Nanobody substitutions against an L7Ae/L30e/S12e/Gadd45 family ribosomal protein from Traorella massiliensis

Target: MDRIYSLIGLAMRARKVVSGEELLEAIRKRRVSLVIVSEDASENTKKRYSDKCSFYGVDLIMIDSSVKLNQAIGKTNRMAVGICDEGLKKSIMKCWKG

Starting nanobody, numbered sequentially along the chain: QVQLVESGGGLVQAGGSLKVSCAASGRSFSNLTIAWFRQAPGKEREFVSGINFSGITNYADSVKGRFTISRDNTKNTVSLQMDSLKPEDTAVYYCAAFLGSGTLATLLEEMQYWGQGTQVTVSS

A model of the two together, with the target as the first chain:
């Protein structure tokens, strides 16, 4: 799990991460290759992203810590991020599967 | 982590019905997408049906209209109701799960957790 946060951090430094208020619209416009949602998000938040990702055909994975997620991207209070790069998505997915 | 236990398999005559269930324990059920796969003797394991954690369902073409997947968040179970069973449905049915959603529910290689399987035998 800690390695996945390093990859998310790499994606952020490469300007391939969207988060916050722009994320849902980025999903709608299919500018996001992968959505990552924290397991500690509210059930309402998880459902909202799951429904949007399913509708627009975007893959979504869960990770275990919003604290580590925010540390990786230099933000606060983010429960979800979008990865805007297919190569980084593949690296993250490989790490996430274990 | 997550343990998946299938139940409800058995022997049934063609045209009959059977319900298999998958109970999840360990981690929060609400974060799981759960799917059924099946493997007949001498064949590859294939997708049957899945339900994501927000309740959206998917079915293989070969079972559409005959099988119904549902989830019960109070019992942490996913069930597959199988109606109009055919001998071709004979297989070991496996419950599988992953922490996520979207289109990944149909991909065998993306599943993180697997049950041990339950035998369904349909006699003619």

All structures and binding outcomes here were computed, not measured.

Mutant 1. F98E replaced a CDR3 phenylalanine that packed against the target's Trp96. Predicted binding was much weaker than for the starting design. The complex could not be modelled with confidence, possibly because a carboxylate is a poor partner for the nonpolar face of an indole ring.

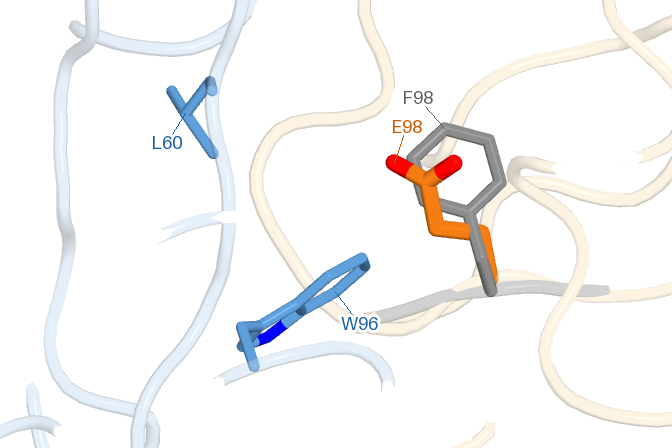
F98E overlaid on the earlier pose near target Leu60 and Trp96, with the old side chain gray, the new one orange and target residues blue. These views use one predicted model apiece and draw its polar contacts as dashes; the text follows the consensus of the predictions, so the two can differ.

Mutant 2. G100N added a side chain in CDR3, where glycine only grazed the target's Leu60, Ile61 and Met62. Computed binding went down sharply. No reliable pose emerged. The loop may need glycine's small size or backbone freedom to lie along this target strand.

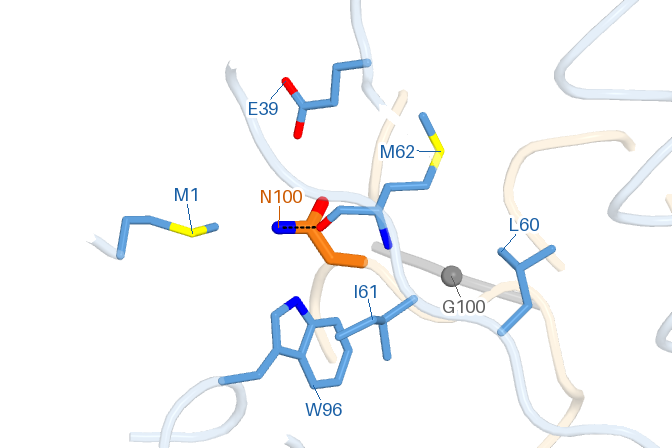
G100N with target residues including Leu60, Ile61 and Met62.

Mutant 3. N31R/N52Y changed two asparagines. Asn31 in CDR1 hydrogen-bonded to target Lys46 and packed on Met62, while Asn52 in CDR2 hydrogen-bonded to target Ser54. The pair was predicted to be strongly deleterious. The binding mode became uncertain. Both new residues were bulkier, and arginine may have been repelled by Lys46, but their effects could not be separated.

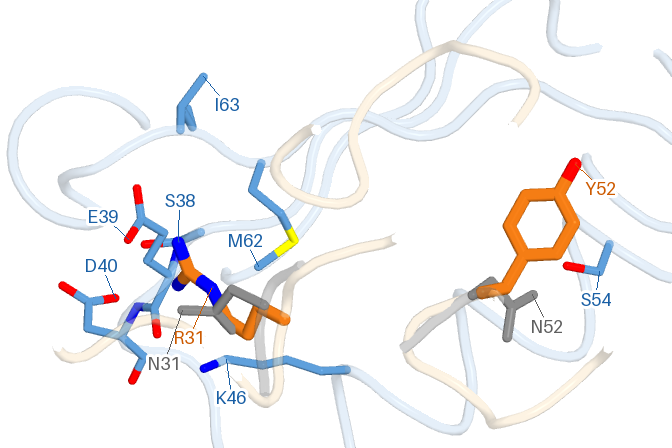
N31R/N52Y overlaid on the earlier pose, near target Lys46, Ser54 and Met62.

Mutant 4. S54L replaced a CDR2 serine that hydrogen-bonded to Ser50 and Asp51 on a target helix. It was predicted to weaken binding greatly, and the nanobody had no dependable placement. Leucine lacks a hydroxyl and probably crowded this polar patch.

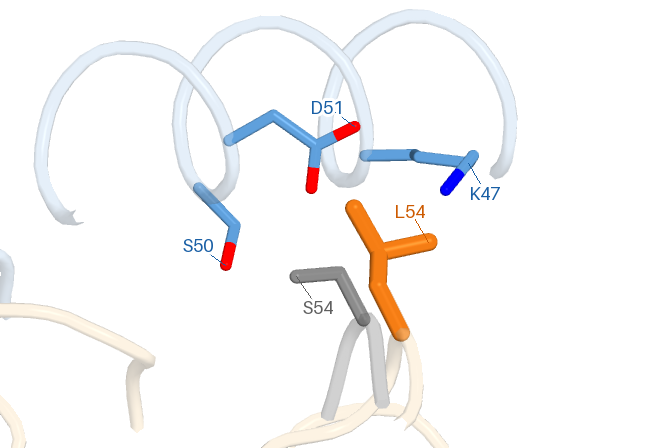
S54L overlaid on the earlier pose, near target Lys47, Ser50 and Asp51.

Mutant 5. F53L removed a CDR2 ring that lay against the target's Lys46, Ser50, Leu60 and Met62. Computed binding went down. Leucine reached only Ser50, and the binder's Leu99 lost its packing on Met62. Leucine's shape may have fitted poorly between helix and strand, though the lost contacts need not have been the whole cause.

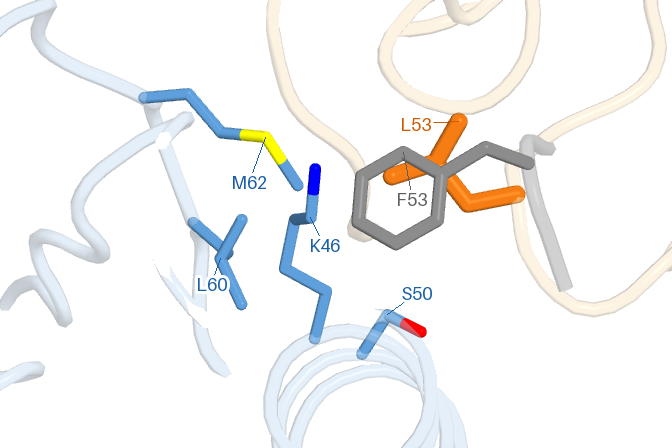
F53L with target Lys46, Ser50, Leu60 and Met62.

Mutant 6. F98Q put a neutral amide in place of the phenylalanine resting on target Trp96. Predicted binding was far weaker, again without a trustworthy pose. Since glutamine fared like glutamate, loss of hydrophobic character seemed a likelier explanation than charge alone.

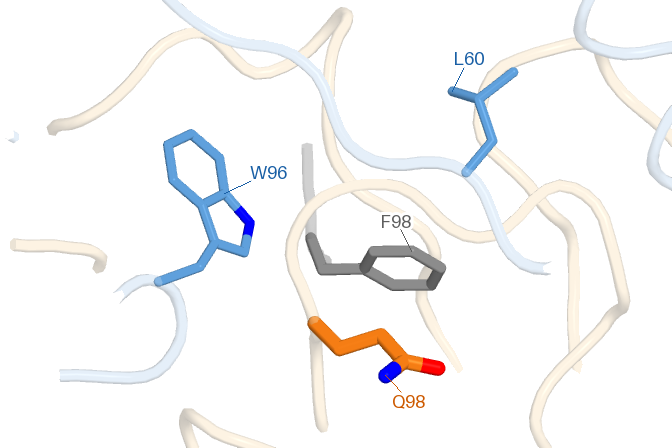
F98Q with target Leu60 and Trp96.

Mutant 7. E110W changed a CDR3 glutamate that made only marginal contact with the target's Met93, Trp96 and Lys97. The substitution was predicted to be beneficial, and this mutant became the best design so far. The tryptophan packed on Met93, although the binder's Leu99 stopped packing on Met62. The large ring probably covered nonpolar helix surface that glutamate had left unused.

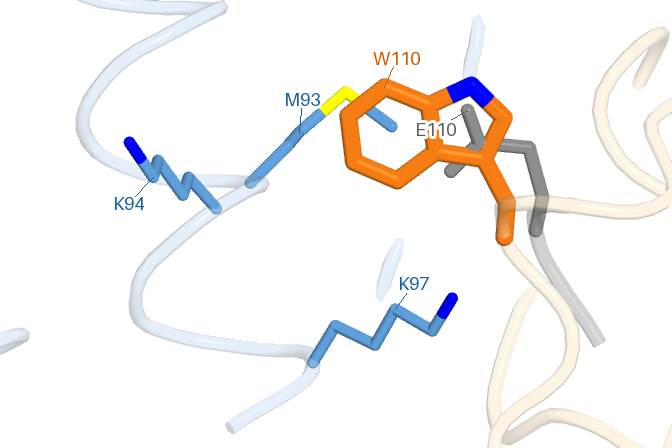
E110W with target Met93, Lys94 and Lys97.

Mutant 8. N31P, added to the Trp110 design, replaced the asparagine that had hydrogen-bonded to target Lys46 and touched Met62. Predicted binding was weaker. Proline packed on Lys46, Ser50 and Met62, while the binder's Phe53 left those same residues for Lys47. Binder Ile56 gained packing on target Ser54, and Leu99 regained Met62. These gains apparently did not offset the missing hydrogen bond and the shifted ring.

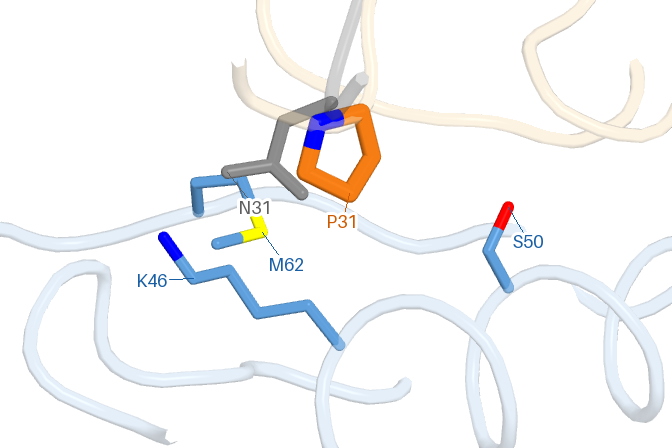
N31P with target Lys46, Ser50 and Met62, the old binder overlaid on the new pose.

Mutant 9. L99R/G102L changed two CDR3 residues. Leu99 formed a backbone-to-backbone hydrogen bond with target Met62, and Gly102 scarcely reached Asp59. Computed binding went up markedly, making this the best design so far, with Trp110 retained. Arg99 kept the backbone pairing and added a salt bridge to Glu39 and a further hydrogen bond to the Met62 backbone. It also packed on Trp96 and hydrogen-bonded to it through its own backbone. Leu102 packed on Asp59. Charge pairing and fuller packing may both have helped, but neither substitution was tested alone.

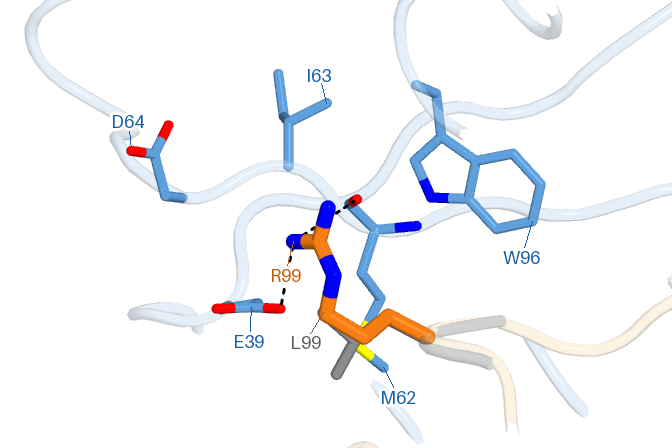
The L99R substitution with target residues including Glu39, Met62 and Trp96.

Mutant 10. S101L enlarged a CDR3 residue whose backbone hydrogen-bonded to that of target Leu60. It was predicted to be neutral and was not kept. The backbone bond survived, and leucine packed on the target's Ser50, Cys53 and Ser54, while binder Gln112 lost its packing on Lys97. The main chain seemed to matter more here than the side chain.

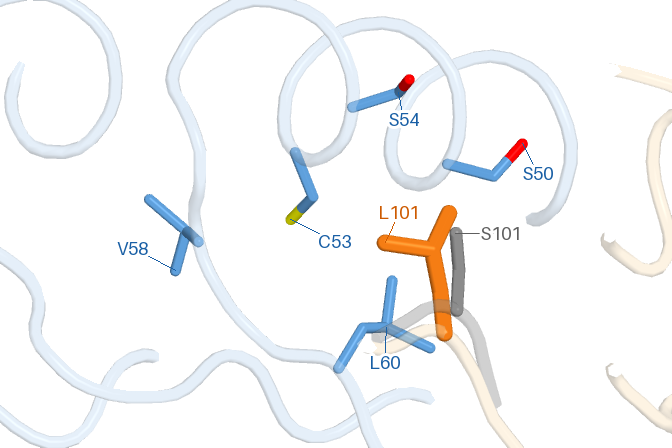
S101L with target Ser50, Cys53, Ser54, Val58 and Leu60.

Mutant 11. L102I swapped the leucine packed on target Asp59 for its isomer. Computed binding went down relative to the best design so far. Isoleucine held no steady target contact, and binder Thr106 lost its hydrogen bond to Asp59, although Ile56 gained packing on target Asp51. Branching closer to the backbone may have disturbed the fit of this part of CDR3.

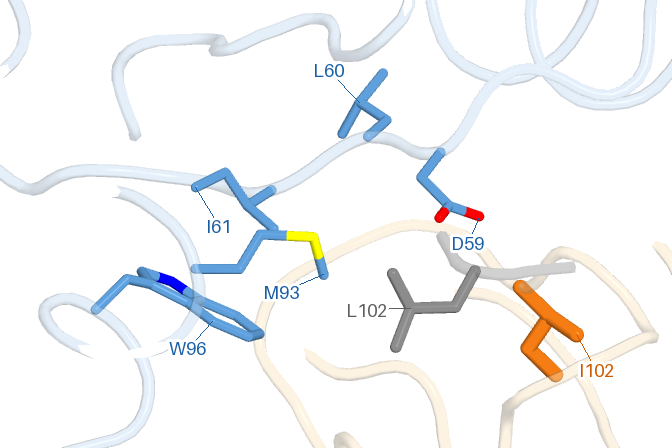
L102I with target Asp59, Leu60, Ile61, Met93 and Trp96.

Mutant 12. T106Y replaced a CDR3 threonine that both hydrogen-bonded to and packed on target Asp59. This was predicted to weaken binding. Tyrosine made no lasting contact with the target, and binder Trp110 lost its packing on Lys94. The longer side chain probably could not place its hydroxyl where threonine's had met the carboxylate.

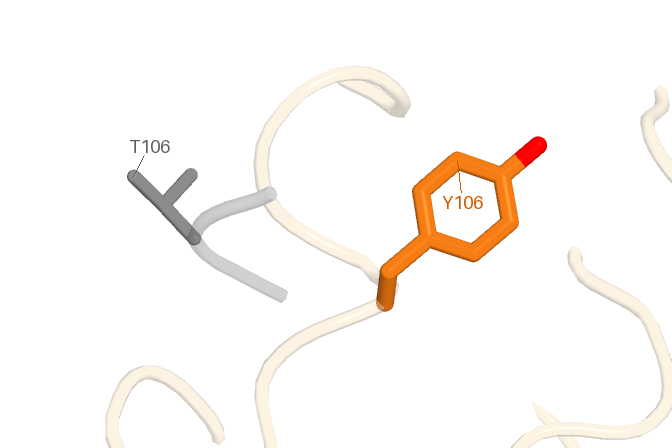
T106Y with the old binder overlaid on the new pose and no target residue near enough to draw.

Mutant 13. F53I again replaced the ring contacting target Lys46, Ser50, Leu60 and Met62. Predicted binding was about the same, and phenylalanine stayed. Isoleucine packed only on Ser50. Binder Asn52 and Ser54 gained hydrogen bonds to target Ser54 and Asp51, respectively, while Asn31 lost packing on Met62 and Gln112 on Lys97. The new bonds, or the stronger CDR3 contacts of this background, may explain why isoleucine was tolerated when leucine had not been.

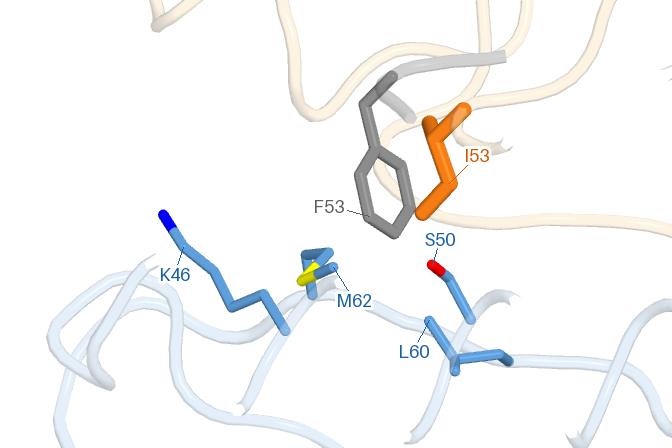
F53I with target Lys46, Ser50, Leu60 and Met62.

Mutant 14. I56Y altered a CDR2 residue that only brushed the target's Asp51 and Ser54. Computed binding went down steeply. Tyrosine formed no consistent target contact, and the contacts did not explain so large a loss.

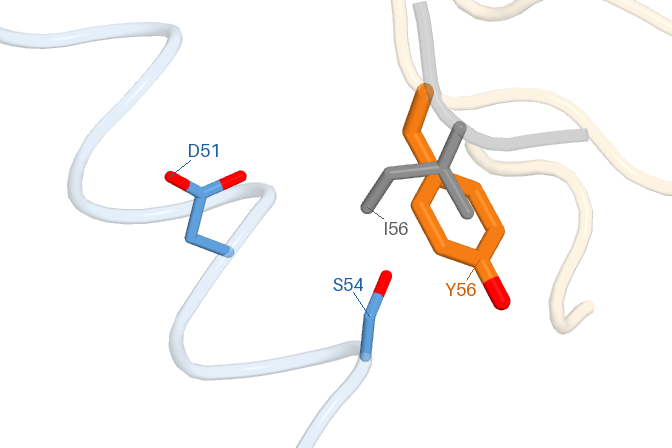
I56Y with target Asp51 and Ser54.

Mutant 15. N52Y was now made alone, at a point when Asn52 lay only loosely against target Ser50 and Ser54. It was predicted to be deleterious. Tyrosine engaged those serines no more closely, and binder Gln112 lost its packing on Lys97. The cause was unclear, but the result suggested that tyrosine could have contributed to the loss in mutant 3.

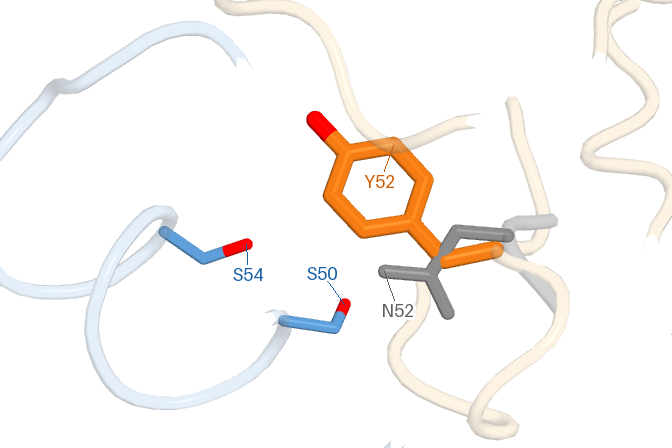
N52Y with target Ser50 and Ser54.

Mutant 16. F98L put an aliphatic side chain in place of the ring packed on target Trp96. It was predicted to strengthen binding and was kept. Leucine still packed on Trp96, so the contacts did not account for the gain. Alongside the glutamate and glutamine mutants, it suggested that this position needed hydrophobicity but not aromaticity.

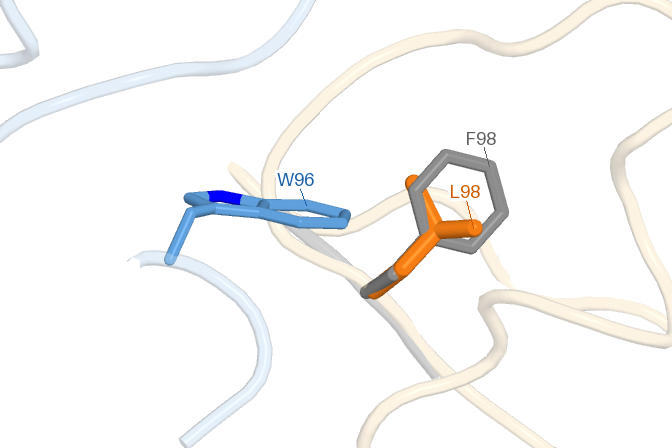
F98L with target Trp96.

The best design overall was mutant 16, carrying F98L/L99R/G102L/E110W. Its interface was modelled with confidence, and its predicted binding was far stronger than that of the starting nanobody.

Final sequence: QVQLVESGGGLVQAGGSLKVSCAASGRSFSNLTIAWFRQAPGKEREFVSGINFSGITNYADSVKGRFTISRDNTKNTVSLQMDSLKPEDTAVYYCAALRGSLTLATLLEWMQYWGQGTQVTVSS

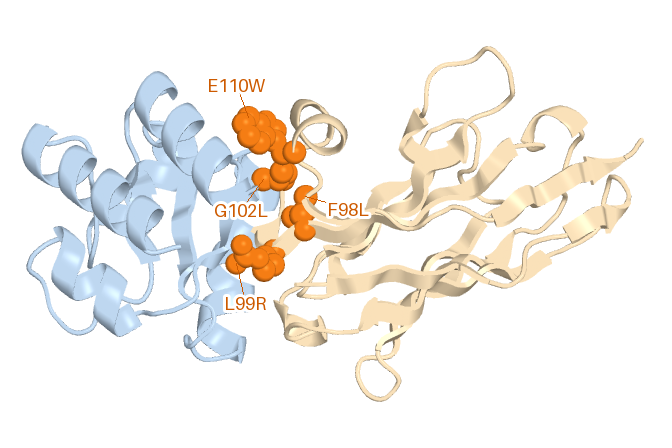
The final complex, with the target pale blue, the binder pale orange and side chains that differ from the start as orange spheres.

Against this target, the predictions favored a CDR3 that paired with the backbone of target Leu60 and Met62 through binder residues 101 and 99, with glycine between them. They favored a hydrophobic residue at 98, preferably leucine, against target Trp96, and tryptophan at 110 against Met93, Lys94 and Lys97. Arg99, reaching target Glu39, and Leu102, lying on Asp59 and Met93, were favored as a pair. Target Asp59 was also served by the short polar side chains of binder Thr103 and Thr106.

In CDR1 and CDR2, the predictions favored keeping the small polar Asn31, Asn52 and Ser54 facing the target helix around Lys46 and Ser50, with phenylalanine or isoleucine at 53. They argued against glutamate or glutamine at binder position 98, asparagine at 100, isoleucine at 102, proline at 31, leucine at 53 or 54, and tyrosine at 52, 56 or 106.